# Fitting a minibinder to a greasy helix with polar edges

How does a small protein cover exposed hydrophobic side chains while satisfying the charged and polar groups beside them? That is the problem posed by this site on a response regulator receiver protein from Gammaproteobacteria, approached here with an 85-residue minibinder. Every structure and binding change below is a computational prediction, with nothing measured at the bench.

Target: MTTARPTVLLCDDSRALRMLAASQLEEAGFRVVGEAGNGHEAQAQYRALKPDVVLLDLVMPECDGRQALAGILEHDPQAKVVILSSLGAQSDIEHCLRSGARSYLQKPIDPEVMERVLREVLA

Starting binder: MKPVSPRVRRDFLAEVRRERGRYTPRADAFVRRELAEFLRENGGRLPEDIWEKVRVVARRAVRKGKFEMLQAAMEDAVATLRRRQ

The binder's third and fourth helices face a target stretch running from Ser14 and Arg15, past Met19 and Leu20, to Glu27. Each variant makes substitutions in the incumbent, the best binder so far, and is compared with it.

## 1. D28E

What comes of lengthening Asp28, a helix 2 residue with no lasting target contact? Predicted binding holds about level, and the incumbent stays. Glu28 is equally uninvolved. Binder Arg63 loses its salt bridge to target Glu27, suggesting that this bridge alone matters little.

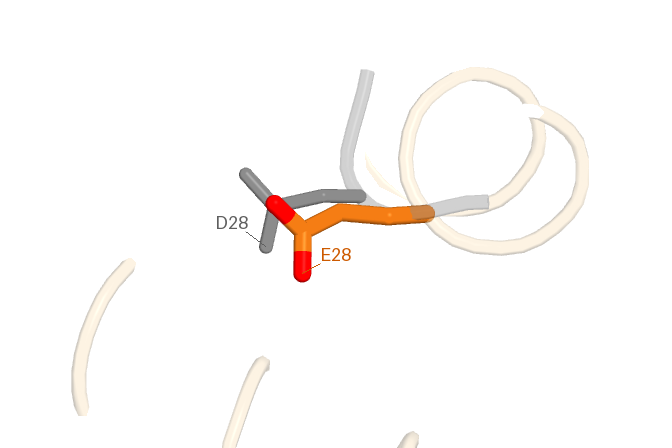
D28E, with no target residue near enough to draw; close-ups show old side chains in gray, new ones in orange and target residues in blue. In every panel, a dashed line is a polar contact in that particular model; the description keeps to bonds found in a majority of the models.

## 2. R60H, M69Y, D76H

Binder Arg60 lies against target Leu20, Ser23 and Gln24, hydrogen-bonds to Ser23 and pairs with Glu27. Met69 covers target Met19 and Leu20, while Asp76 hydrogen-bonds to target Ser14 and the Ala16 backbone. Can rings do these jobs?

Computed binding goes down sharply, and the binder cannot be placed reliably. Rigid rings may fit poorly here, though no single substitution can be blamed.

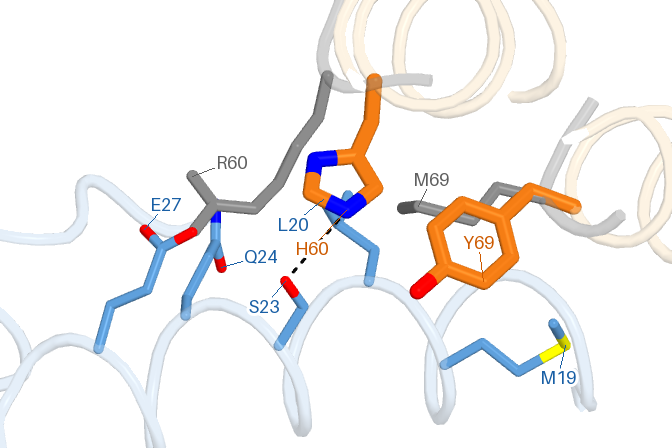
R60H and M69Y beside target Met19, Leu20, Ser23, Gln24 and Glu27.

## 3. K66R, M74F

Neither loop residue Lys66 nor helix 4's Met74 keeps contact with the target, so does replacing them matter? Predicted binding is stronger, and this becomes the incumbent. Arg66 grazes target Met19 and Ser23, binder Glu68 now rests on Met19, and Phe74 stays off the interface. Either substitution might help seat the start of helix 4.

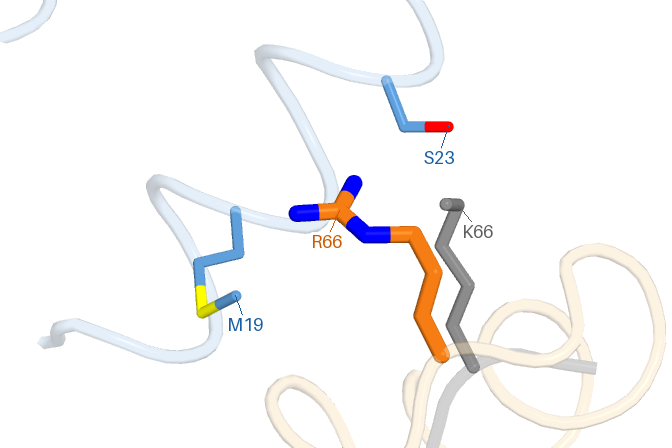
K66R near target Met19 and Ser23.

## 4. W51Q, R59E

What about Trp51 and Arg59, helix 3 residues that do not engage the target? Predicted binding is much weaker. Their replacements make no lasting contact either, so the interface offers no explanation. Losing a large aromatic and reversing a charge may disturb the binder's own fold.

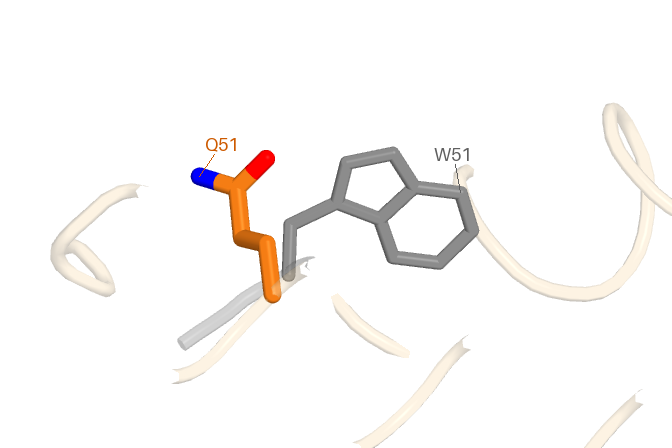
W51Q, with no target residue close enough to show.

## 5. E37R, K53M, A79V

Glu37, Lys53 and Ala79 sit on helices 2, 3 and 4, none with a regular target partner. How does changing them together play out?

Computed binding goes up, and all three are carried forward. Met53 nestles against target Leu17 and Pro108, while Arg37 and Val79 remain unengaged. Binder Arg83 gains a salt bridge to target Asp13, and Val57 leaves target Ala16. The new hydrophobic contact and ion pair are both plausible contributors.

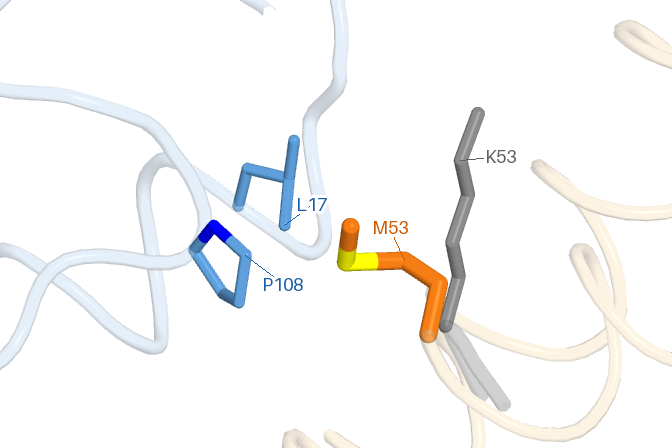
K53M with target Leu17 and Pro108.

## 6. R63G, K64Y

Arg63 pairs with target Glu27, and Lys64 brushes target Ser23 and Glu27. Can glycine and tyrosine stand in? Predicted binding is far weaker, with no dependable bound arrangement. Removing both positive charges near that carboxylate probably hurts, and glycine may also loosen helix 3.

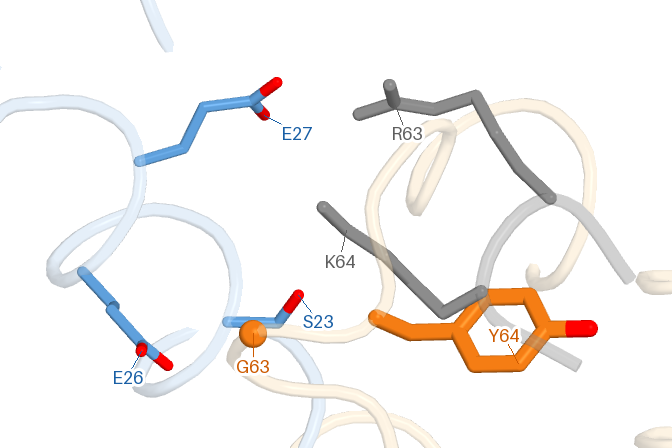
K64Y and R63G laid onto the earlier pose, near target Ser23, Glu26 and Glu27.

## 7. V57M, R60K, A72W

Val57 touches target Leu20, Arg60 reaches from there to Glu27, and Ala72 sits against target Arg15 and Ala16. What follows when all three change? Computed binding drops steeply, leaving no trustworthy picture of the contacts. Crowding is one possibility, since tryptophan needs much more room than alanine.

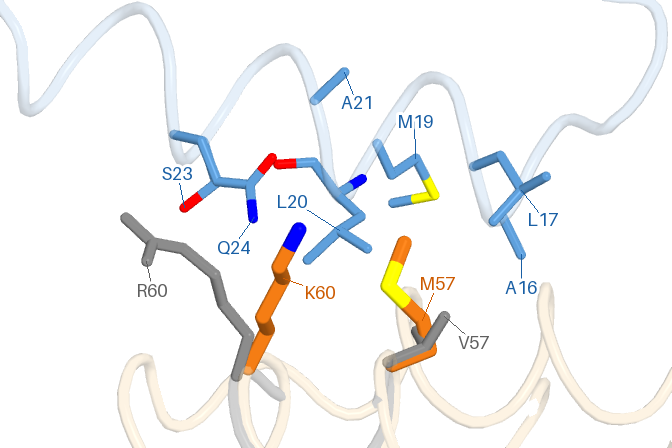
R60K and V57M laid onto the earlier pose, around target Ala16, Leu20, Ser23 and Gln24.

## 8. D76Y

In the incumbent, Asp76 hydrogen-bonds to target Ser14 and the backbone of Arg15 and Ala16. Will tyrosine serve? This substitution alone makes predicted binding much weaker, and the binder's placement becomes uncertain. A compact carboxylate suits the exposed backbone NH groups at the start of a helix, a role that a bulky, neutral ring probably cannot fill.

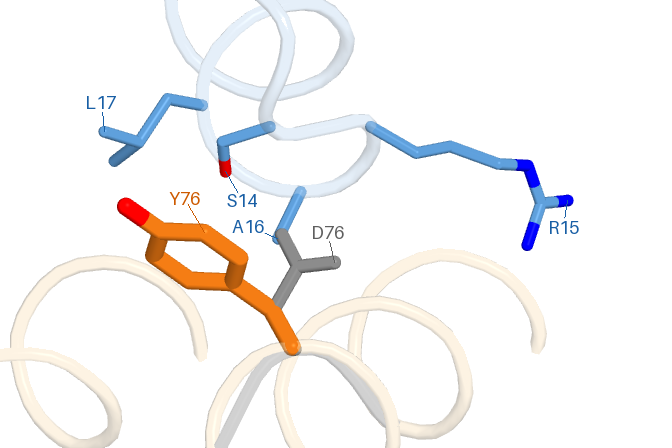
D76Y laid onto the earlier pose, beside target Ser14, Arg15, Ala16 and Leu17.

## 9. L13E, M53K, R60F

Binder Leu13 is off the interface, Met53 covers target Leu17 and Pro108, and Arg60 bonds to target Ser23 and Glu27. What does reshuffling charged and oily side chains do?

Computed binding hardly moves, so the incumbent stands. Glu13 and Lys53 have no target partner, and binder Arg63 loses its bridge. Phe60 lies on target Leu20 and Ser23, and Val57 regains target Ala16. This packing may offset the losses.

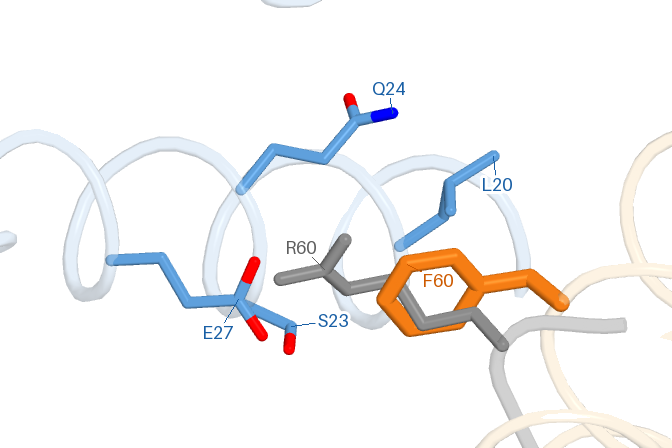
R60F with target Leu20, Ser23, Gln24 and Glu27.

## 10. V57L, R60S, E68G

Val57 and Arg60 share target Leu20, and Glu68 leans on target Met19. What if the first grows and the others shrink? Predicted binding is far weaker, and no convincing complex emerges. Serine and glycine likely leave too little side chain to cover the hydrophobic patch, though leucine could also be at fault.

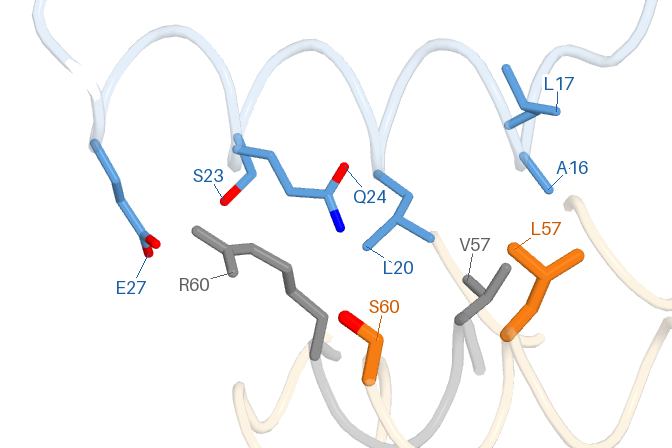
R60S and V57L near target Ala16, Leu17, Leu20, Ser23, Gln24 and Glu27.

## 11. A73I, D76T

Ala73 skims target Ala16, and Asp76 holds target Ser14 and the adjoining backbone. How do branched side chains fare here?

Computed binding goes down a long way. Ile73 presses on target Ala16, and Thr76 bonds to Ser14 but not the backbone. The binder shifts, and its Met53 leaves target Leu17. The lost backbone bonds, the added bulk or both may be responsible.

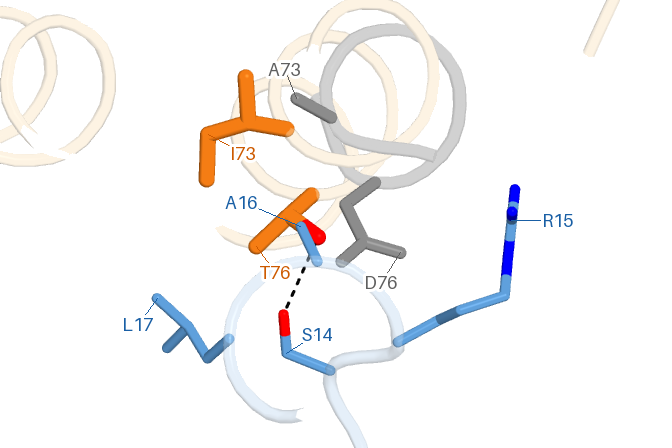
D76T and A73I with target Ser14, Arg15, Ala16 and Leu17.

## 12. R66V, E68D, M69V

Arg66 lightly, and Glu68 and Met69 more fully, touch target Met19. Are shorter side chains enough? Predicted binding is much weaker.

Val66 loses contact and Asp68 only just reaches target Met19, although Val69 retains Met19 and Leu20. Binder Arg60 trades target Ser23 for the Ile109 backbone, and Met53 leaves target Leu17. Thinner packing may let the interface rearrange, with new contacts to target Ala16 and Pro61 failing to compensate.

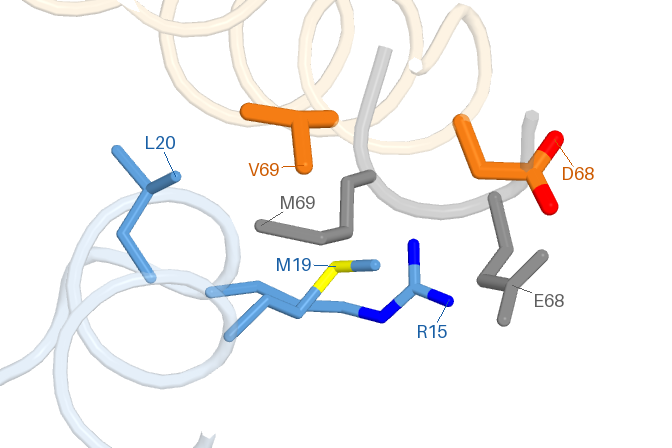
M69V and E68D beside target Arg15, Met19 and Leu20.

## 13. M53I, R60F

Met53 meets target Leu17 and Pro108, while Arg60 spans target Leu20 to Glu27. What do isoleucine and phenylalanine offer? Predicted binding is essentially unchanged, and neither is kept. Ile53 just grazes target Leu17, and Phe60 again covers target Leu20 and Ser23. Binder Arg66 hydrogen-bonds to Ser23 and Val57 reaches target Ala16, perhaps balancing what is lost.

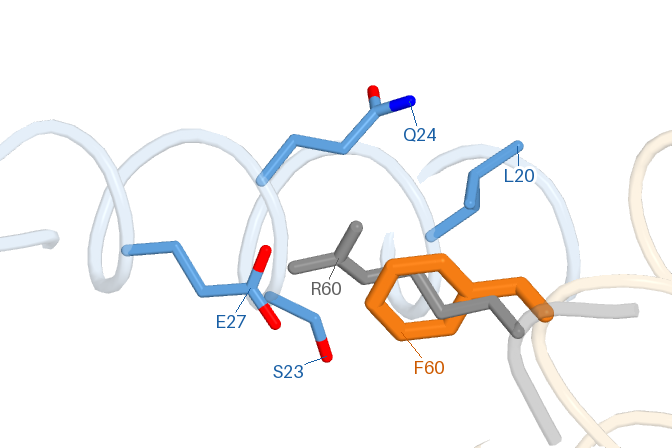
R60F facing target Leu20, Ser23, Gln24 and Glu27.

## 14. A27M

Does enlarging binder Ala27, on helix 2 and clear of the target, have an effect? Computed binding stays about the same, and the incumbent remains. Methionine also finds no partner, presumably because the target is out of reach.

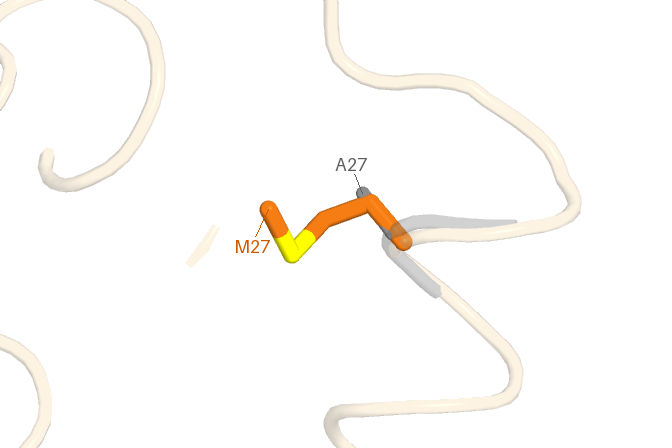
A27M, with no target residue within drawing range.

## 15. R60W

Arg60 combines packing on target Leu20, Ser23 and Gln24 with hydrogen bonds and a salt bridge. How does tryptophan compare?

Predicted binding is stronger, giving a new incumbent. Trp60 gives up those polar bonds but spreads across target Leu20, Ser23, Gln24 and Glu27. Burying surface under the broad indole ring probably outweighs polar interactions that must compete with water.

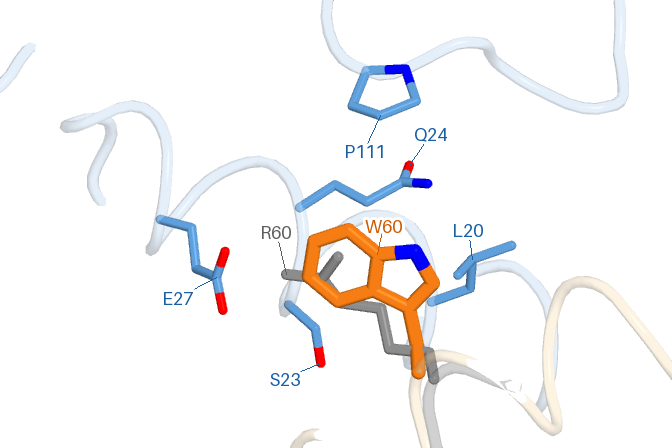
R60W with target Leu20, Ser23, Gln24, Glu27 and Pro111.

## 16. P3S, W60F, R66S

Pro3 lies in a loop off the interface, Trp60 covers the target helix, and Arg66 brushes target Met19 and Ser23. What happens with smaller residues?

Computed binding goes down. Neither serine engages the target, and Phe60 keeps target Leu20, Ser23 and Gln24 but misses Glu27. Although binder Met69 picks up Leu20, the smaller ring or the lost loop contact could explain the decline.

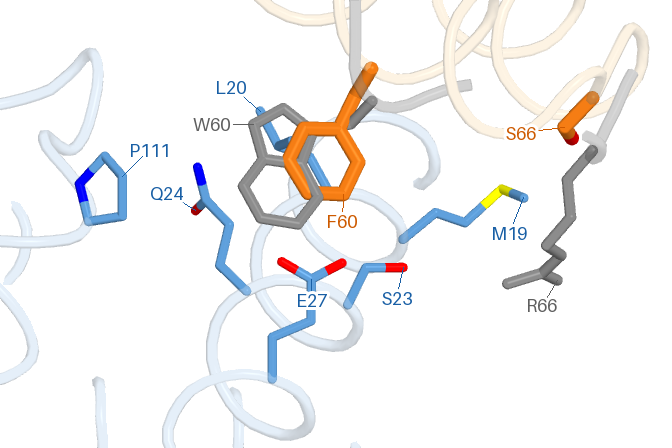
W60F and R66S near target Met19, Leu20, Ser23, Gln24 and Glu27.

## 17. D76E, R83I

Asp76 bonds to target Ser14 and the Ala16 backbone, and Arg83 pairs with target Asp13. Can a longer acid and a nonpolar residue take over? Predicted binding is weaker. Glu76 keeps target Ser14 but loses Ala16, and Ile83 has no partner. Glutamate may be too long for the backbone site, but its effect cannot be separated from the missing salt bridge.

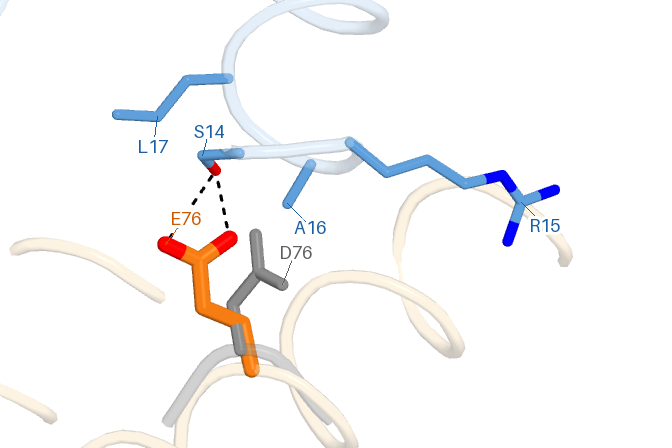
D76E beside target Ser14, Arg15, Ala16 and Leu17.

## What this target wants

The best design is variant 15, carrying E37R, K53M, R60W, K66R, M74F and A79V. Its interface is confidently modelled, and its predicted binding is far stronger than the starting binder's.

Final binder: MKPVSPRVRRDFLAEVRRERGRYTPRADAFVRRELARFLRENGGRLPEDIWEMVRVVARWAVRKGRFEMLQAAFEDAVVTLRRRQ

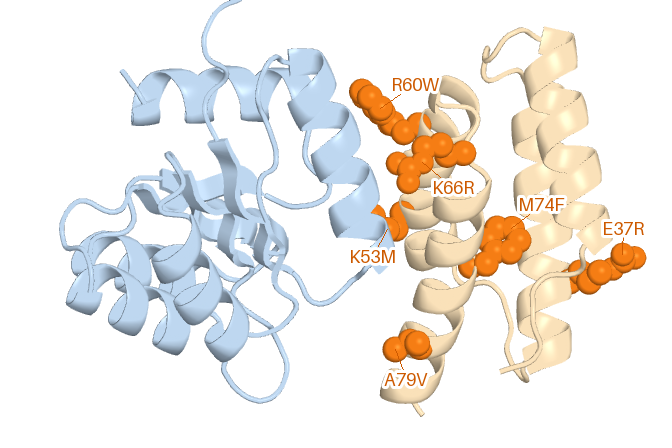
The final complex, with the target pale blue, the binder pale orange and side chains that differ from the start as orange spheres.

The predictions favor a broad aromatic at binder position 60, lying along the target helix from Leu20 to Glu27. Tryptophan does best, while phenylalanine, tested only alongside other substitutions, roughly matches arginine. They also favor aspartate at 76, against target Ser14 and the Ala16 backbone; every variant replacing it fares worse.

Around these, binder Met53, Val57, Glu68 and Met69 cover target Leu17, Pro108, Leu20 and Met19, with position 53 appearing fairly tolerant. Small Ala72 fits against target Arg15 and Ala16. Positive side chains meet the acidic edges: Arg63 and Lys64 at target Glu27, and Arg83 at target Asp13.

On the less certain evidence of combined substitutions, the predictions discourage histidine, lysine or serine at 60, bulk at 72 or 73, shorter side chains at 68 and 69, and removing both charges at 63 and 64. Even off the interface, replacing binder Trp51 and Arg59 together carries a large predicted cost.